Engineer: The target is a bacterial PadR family transcriptional regulator, with the sequence MTGPMHGYDIMKFVDRHLSGIWHISTSQLYALNHRLEERGLVSGSTSPQGNQPPKRTLSILPEGRKRFMRWVVSPTPHVRDLRMEFLTKLFFLRHLGIKGGRELIDAQAELLKSLKEKVEQDWGAQEDGFAKVVLGFKRAQFEIILSWLGADAVQFVEAIDSCGPDELPGLEAYPEESAWREKQG

The starting binder is NEEEKREEYRERKIERNMDILLNLMELMQLRFTKGKGKSPYQFEFDYPYYKADDAFDDFDDDDDFDFDDDF

Modelled complex:
């Protein structure tokens, strides 16, 4: 296929490959597109389509590429966001072929260790038994995340550093590409 | 205050989803076109856009860590 990809392909890709991690609706996608244009991260043009509704074509601008490259290698600054933001960063690092994932993991672990130290200080100063139980629960969550970062996440990014973009598994096999195209009519 | 924190979290969700979408567009264009084309990198959408001022209010929260600790 030698033309632009359709926006509906984005929705299908997300459902197929990011299920359980990230989801957006069609209206959310269009609202994000508008915000990206407002911010100068993508450009847009509208072309007539004869008797059909017009189409709007978006292209990523250099400032958009600078932004996503900085973002994808930066640690996730809020614990609440780890599943969506950090996991998608790992997905993009692997499949865009971006090296340096070990540095990302190290930076993420350092931030989590710093927050865990704060929780331990709060725990030591806390006199209320239930509040200590709650703080201990938070401490246990940080310990589990740090353990996973030092094991599975490291192994995942080490595979990225060993492979080029064309050799990454999973993207060579869109086994339903024909069905994908057939449903876009 | 609480209103200010709620608005900051809403904006953070918008910014996160913008960054995810930018990476996704680049990834799909690179892999789908095999990275060799000289044609503009493009995605095509039906027009007109939905007007969805409240679309950002429905972005999913991350529920796995139900606390607002920051670094």
């Amino acid at each position: 296929m030698t033309g632009p990809m359709h926006g509906y392909d984005i929705m299908k890709f997300v459902d197929r490959h990011l299920s359980g991690i990230w989801h957006i609706s069609t209206s959310q996608l269009y609202a994000l597109n508008h915000r990206l244009e407002e911010r100068g991260l993508v450009s847009g043009s509208t072309s007539p389509q004869g008797n059909q509704p017009p189409k709007r074509t978006l292209s990523i601008l250099p400032e958009g590429r600078k932004r996503f490259m900085r973002w994808v290698v930066s640690p996730t600054p809020h614990v609440r966001d780890l599943r969506m933001e950090f996991l998608t960063k790992l997905f993009f690092l692997r499949h865009l072929g971006i090296k340096g994932g070990r540095e990302l993991i190290d930076a993420q672990a350092e931030l989590l260790k710093s927050l865990k130290e704060k929780v331990e200080q709060d725990w030591g100063a806390q006199e209320d038994g239930f509040a200590k139980v709650v703080l201990g629960f938070k401490r246990a969550q940080f310990e589990i995340i740090l353990s996973w970062l030092g094991a599975d996440a490291v192994q995942f990014v080490e595979a990225i550093d060993s492979c080029g973009p064309d050799e990454l598994p999973g993207l060579e096999a869109y086994p339903e590409e024909s069905a994908w195209r057939e449903k876009q009519g | 205050n609480e209103e200010e924190k709620r608005e900051e979290y809403r904006e953070r969700k918008i910014e996160r989803n913008m960054d995810i979408l930018l990476n996704l567009m680049e990834l799909m264009q690179l892999r789908f076109t095999k990275g060799k084309g000289k044609s503009p990198y493009q995605f095509e959408f039906d027009y007109p856009y939905y007007k969805a001022d409240d679309a950002f209010d429905d972005f999913d929260d991350d529920d796995d860590f139900d606390f607002d600790d920051d670094f």

Analyst: Every structure and outcome here is computed, and no affinity is measured.

Engineer: The first step is N23G/P48E/F71Y. Binder N23 lies against target F68, W71, V72 and F92, P48 grazes target Y30, and F71 meets target P77, H78 and L115. Is my colleague right to expect poorer binding?

Analyst: No, predicted binding is stronger, and this becomes the working design. The pose shifts. G23 only brushes the target, and E48 makes no lasting contact. Y71 pairs its backbone with target V79, rests against K118, V119 and K138, and hydrogen bonds to D122. The added hydroxyl may anchor the tail while glycine relieves crowding, but their effects cannot be separated.

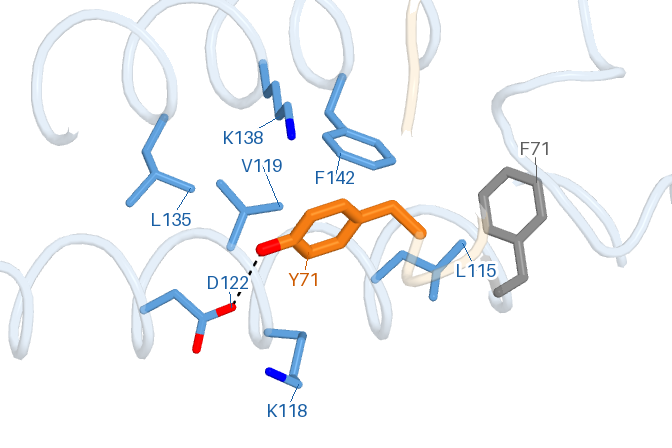
F71Y near target K118, V119, D122 and K138, with the old binder overlaid on the new pose, the old side chain gray, the new orange and target residues blue. Here and below, any dashes link polar atoms that lie close in one sampled model; a bond that most other predictions lack is treated as absent in the text.

Engineer: Binder D19 forms a salt bridge with target R67, I20 nestles among target W22, W71, M84, T88 and F92, and F65 touches target R83. Does D19Q/I20L/F65Q strengthen binding?

Analyst: No, modelled binding weakens, so we drop it. Q19 loses the bridge, L20 keeps only target W22 and T88, and Q65 hydrogen bonds to target R80. Leucine branches differently from isoleucine and may fit this hydrophobic pocket less well.

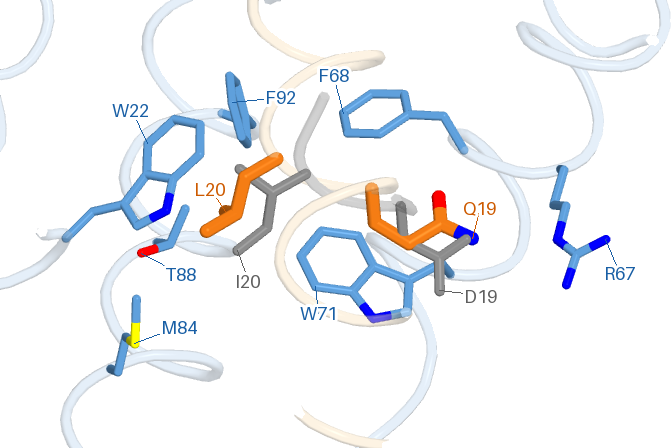
I20L and D19Q near target W22, R67, W71, T88 and F92.

Engineer: Binder R31 touches target L168, K36 has no regular partner, and F59 meets target Q28. What is the net effect of R31Q/K36I/F59A?

Analyst: None is predicted, and the working design stays. Q31 hydrogen bonds to the target's L168 backbone, I36 reaches its E167, and A59 loses contact. These interactions seem peripheral, or else they offset one another.

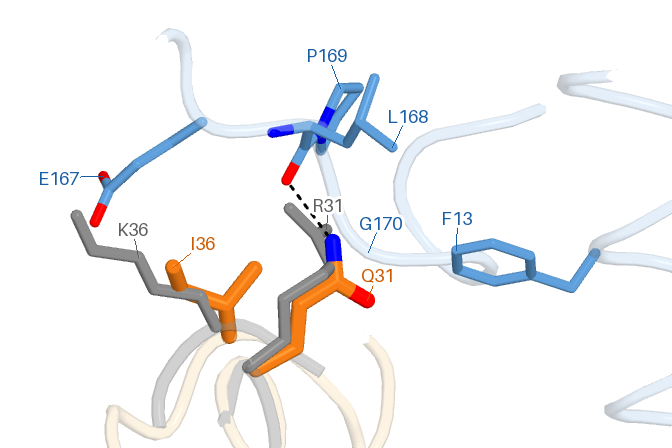
R31Q and K36I near target E167, L168 and P169.

Engineer: Binder M28 contacts target I10, Y49 contacts target Y30, and D63 skims target I21 and R83. Which way does M28Q/Y49I/D63E move binding?

Analyst: Neither way in the prediction, so we leave it. Q28 and I49 retain those partners, while E63 has none. Glutamine's similar length probably lets it stand in for methionine.

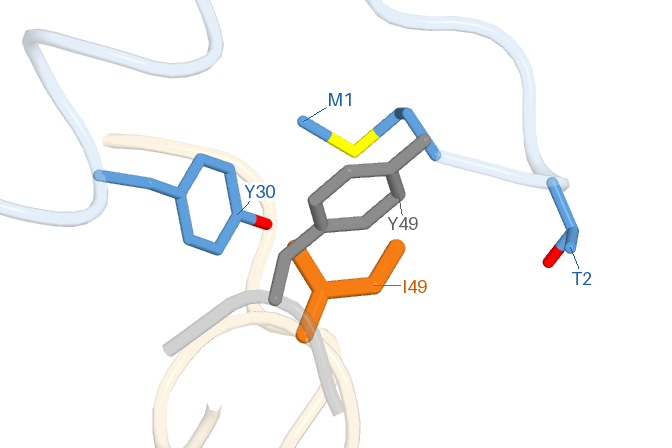
Y49I near target M1, T2 and Y30.

Engineer: Next is E11R/R16T/M25T/F43Y. Binder E11 grazes target R35, R16 bridges to target D81, M25 meets target V42 and L58, and F43 lies against target Y30, N33, R56 and L58. My colleague expects weaker binding. Do you?

Analyst: No, computed binding is comparable, and we keep the working design. R11 has no partner, T16 trades the bridge for a hydrogen bond to target E85, and T25 touches target L58, S59 and I60. Y43 preserves the ring's contacts and the backbone pairing with target R56, which may explain the tolerance.

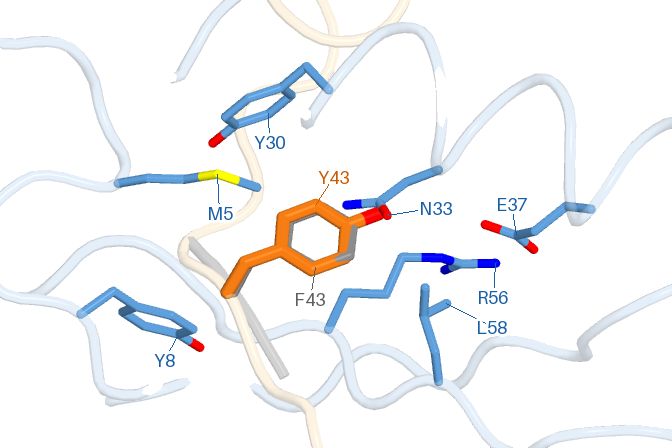
F43Y near target Y30, N33, R56 and L58.

Engineer: Consider D19N/Y41F/F56L/F67G. Binder D19 bridges to target R67, and Y41 touches target I10 and L58 and hydrogen bonds to N33. Binder F56 covers target A31, L32 and R35, while F67 meets target V79, R80, K138, Q141 and F142. Does stronger binding result?

Analyst: No, predicted binding matches the working design, which stays. N19 loses the bridge, F41 the bond to target N33, L56 the contact with target R35, and G67 nearly everything. The contacts don't explain such tolerance, but it suggests that losing the bridge is not enough to account for the D19Q/I20L/F65Q result.

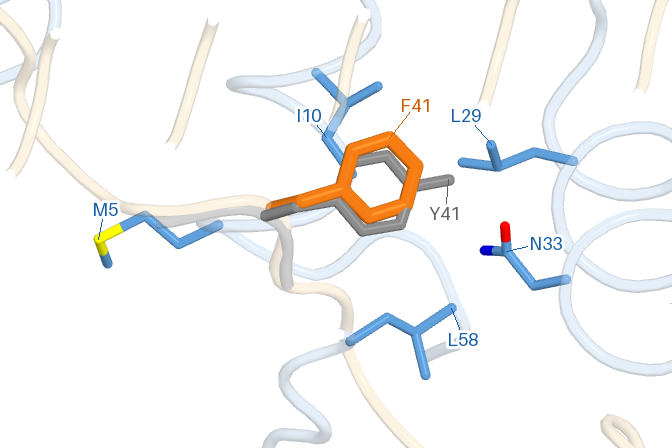
Y41F near target I10, N33 and L58.

Engineer: Binder G23 brushes target F68, F92 and L96, and E44 touches target P4 and P53, with a backbone bond to Y30. Binder F67 sits by target V79 and F142, and D69 skims target H78 and R80. What is the net effect of G23F/E44G/F67T/D69E?

Analyst: A predicted loss, so it is discarded. F23 meets target F68, W71, V72, F92, L96 and I98, and E69 bridges to target R80. G44 loses its contacts and T67 nearly does. The new ring may crowd the helix despite touching more, and glycine may loosen the binder's strand.

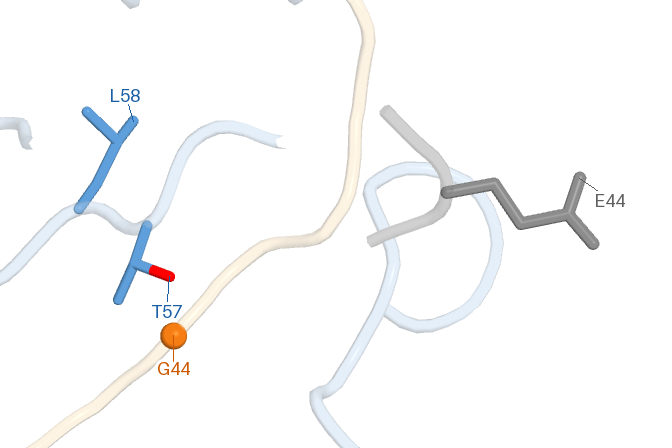
E44G near target T57 and L58, with the old binder overlaid on the new pose.

Engineer: Binder E15 bridges to target R39 and R67, G23 lies near target F68, R31 touches target L168, and Q42 hydrogen bonds to target T57. In which direction does E15W/G23Y/R31V/Q42W take binding?

Analyst: Sharply downward in the model, so the working design stands. W15 rests against both arginines without balancing their charge, and Y23 pushes in among target F68, W71, V72 and F92. V31 keeps its partner, while W42 meets target P4, M5 and T57. Lost charge pairing and added bulk at 23 are plausible causes.

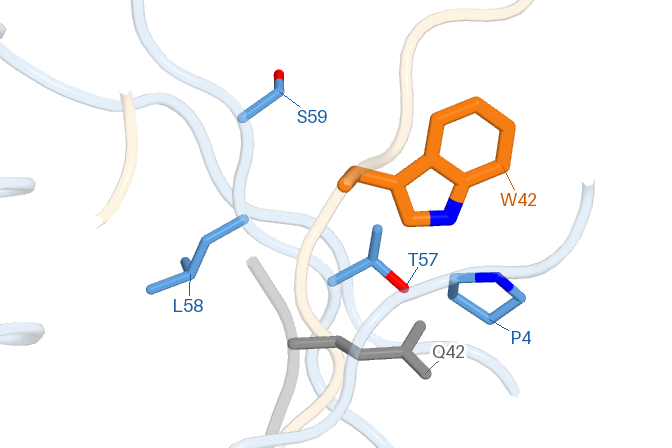
Q42W near target P4, T57, L58 and S59.

Engineer: Now E11D/E15N/G23D/D68R. Binder E11 grazes target R35, E15 pairs with target R39 and R67, G23 skims target F68 and F92, and D68 bridges to target K138. Is binding poorer, as my colleague thinks?

Analyst: Yes, the prediction agrees, and we drop it. D11 has no partner, N15 hydrogen bonds to target R67 without either bridge, and R68 merely brushes target R80. D23 puts a charge against target F68 and F92, which is probably costly, as is removing acids from basic surroundings.

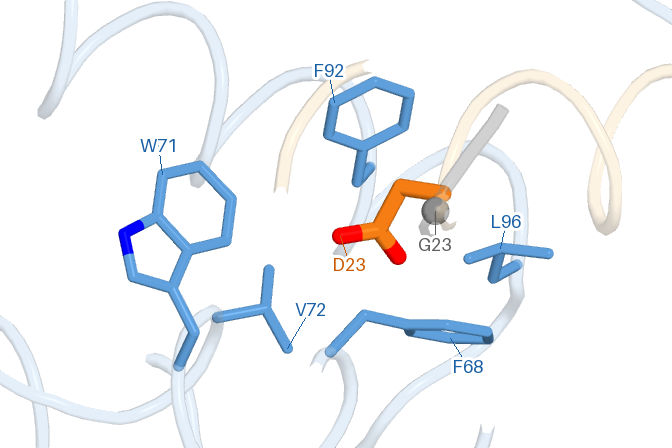
G23D near target F68, W71, V72, F92 and L96.

Engineer: Binder F32, Y47 and D70 have no consistent partners, and F59 touches target Q28. Does F32Y/Y47E/F59I/D70N bring stronger binding?

Analyst: Yes, predicted binding is stronger, and this is the new working design. Y32 and E47 remain unengaged, I59 only grazes target Q28, and the backbone of N70 hydrogen bonds to target K118. That bond may steady the tail, though the contacts explain little of the gain.

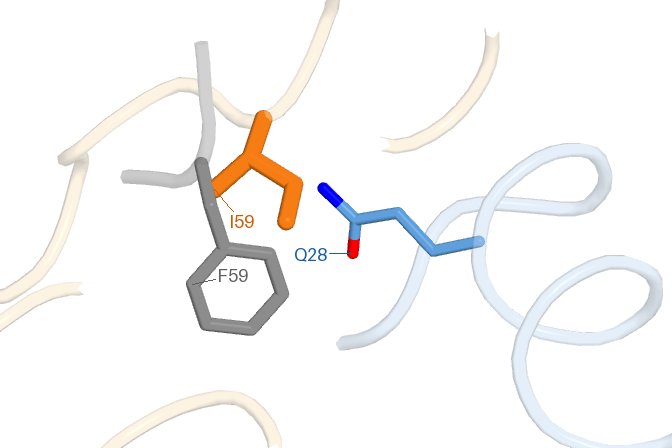
F59I beside target Q28.

Engineer: Binder R12 bridges to target D81, K36 skims target E172, and Y41 contacts target I10, N33 and L58. What net effect does R12E/K36F/Y41V have?

Analyst: A net loss is computed, so it is not kept. E12 hydrogen bonds to target H78 but loses the bridge, and F36 touches target E172. V41 keeps its backbone pairing with target L58, yet its side chain reaches only I10. The missing ring or the reversed charge at 12 could be responsible.

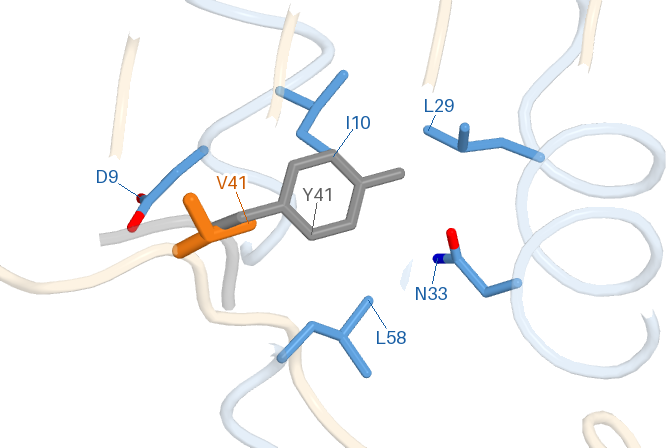
Y41V near target I10, N33 and L58.

Engineer: Binder M28 meets target I10 and F13, and L30 brushes target H95 and L96. Binder Y50 lies along target Y30, N33, H34 and E37, hydrogen bonding to all but Y30. Which way does M28S/L30V/Y50T send binding?

Analyst: Downward, by prediction, so we set it aside. V30 touches target L96, but S28 and T50 lose their partners. Both are probably too short, which fits the earlier tolerance of glutamine at 28.

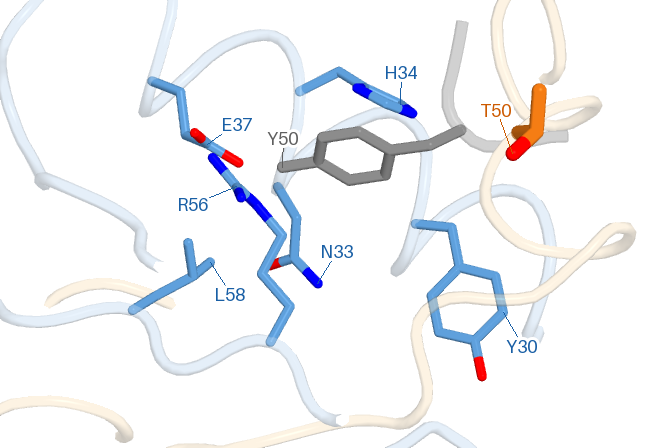
Y50T near target Y30, N33, H34 and E37.

Engineer: Take P40Q/Y41F/F45Y/D62N. Binder P40 touches target T57, Y41 hydrogen bonds to target N33, F45 meets target P54 and R56, and D62 is unengaged. My colleague expects poorer binding. Is that your view?

Analyst: Yes, modelled binding is poorer, and the working design stays. Q40 pairs its backbone with target M5, F41 loses target N33, Y45 keeps its partners, and N62 reaches target W22 and H23. Since Y41F is tolerated in another combination, losing proline's rigidity is a possible cause, but the contacts don't settle it.

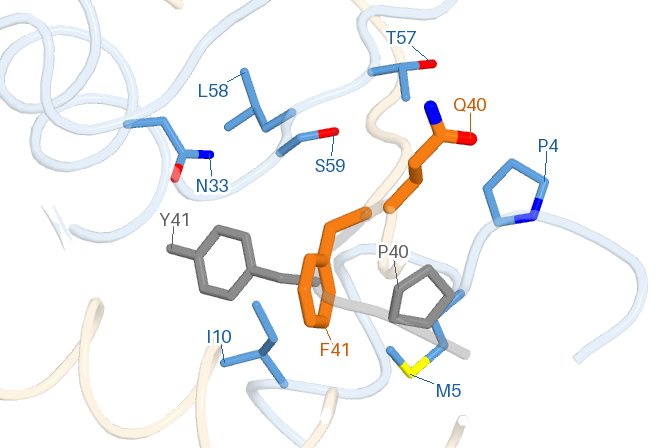
Y41F and P40Q near target P4, M5, I10, N33, T57 and L58.

Engineer: Binder E11 grazes target R35, M18 spans target L32, R35, L36 and R39, L30 skims target H95 and L96, and F56 covers target A31, L32 and R35. Does E11D/M18I/L30F/F56A strengthen binding?

Analyst: No, predicted binding is about equal, so we leave it. D11 has no partner, I18 keeps only target L36, and F30 touches target L96. A56 retains target A31 and makes a backbone bond to Q28. New contacts from binder L22 and M25 may compensate for the smaller side chains.

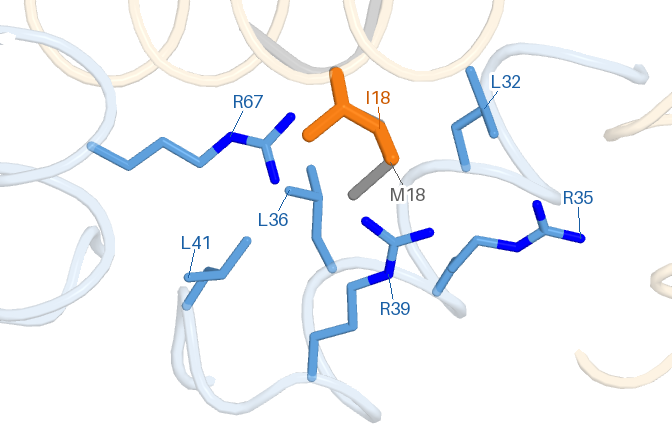
M18I near target L32, R35, L36 and R39.

Engineer: Binder N17 hydrogen bonds to target W22, L30 lies near target H95 and L96, and G35 has no partner. What is the net effect of N17S/L30Q/G35L?

Analyst: A predicted loss, so it is dropped. S17 keeps the bond and adds target L32, Q30 still only brushes its neighbors, and L35 stays unengaged. The contacts give no clear reason, though the loop may need glycine's flexibility.

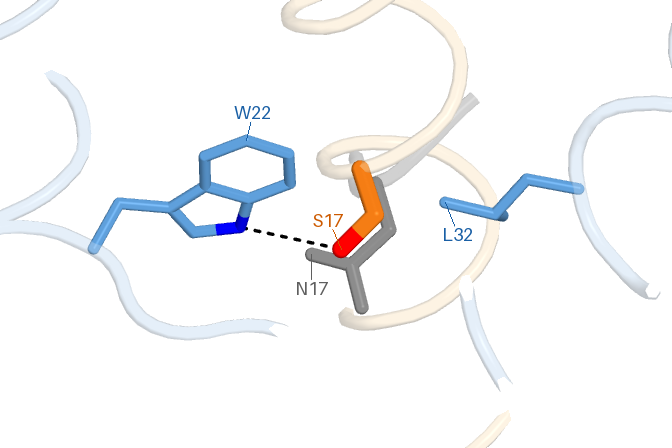
N17S near target W22 and L32.

Engineer: Which design is best overall?

Analyst: The one carrying N23G/P48E/F71Y and F32Y/Y47E/F59I/D70N. It has a confidently modelled interface and far better predicted binding than the start. Its sequence is NEEEKREEYRERKIERNMDILLGLMELMQLRYTKGKGKSPYQFEFDEEYYKADDAFDDIDDDDDFDFDDNY

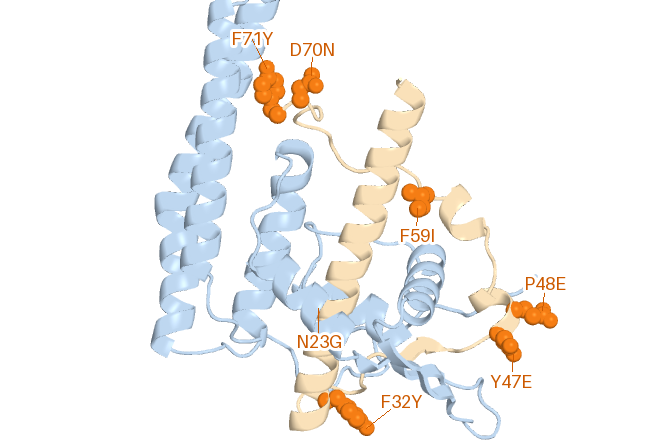
The final complex, with the target pale blue, the binder pale orange and side chains that differ from the start as orange spheres.

Engineer: What does this target want from a binder?

Analyst: The mutations come in groups, so single positions remain inferences. The predictions favor a helix with hydrophobic I20, L21, L22, L24 and L27 against the target surface formed by F13, W22, L36, F68 and F92. They favor glycine at binder 23, a long side chain at 28, an acid at 15 facing target R39 and R67, and arginine at 12 facing target D81.

Beyond the helix, they favor aromatic residues at binder 41 and 43, with backbones paired to target L58 and R56. Binder Y50 reaches target E37, and Y71 holds the tail at target V79 and D122. Binder 19, 56 and 67 appear more forgiving.

The predictions disfavor bulk or charge at binder 23, removing the acid at 15, and shrinking 28, 41 or 50. Extra contacts alone are no reliable sign of stronger predicted binding.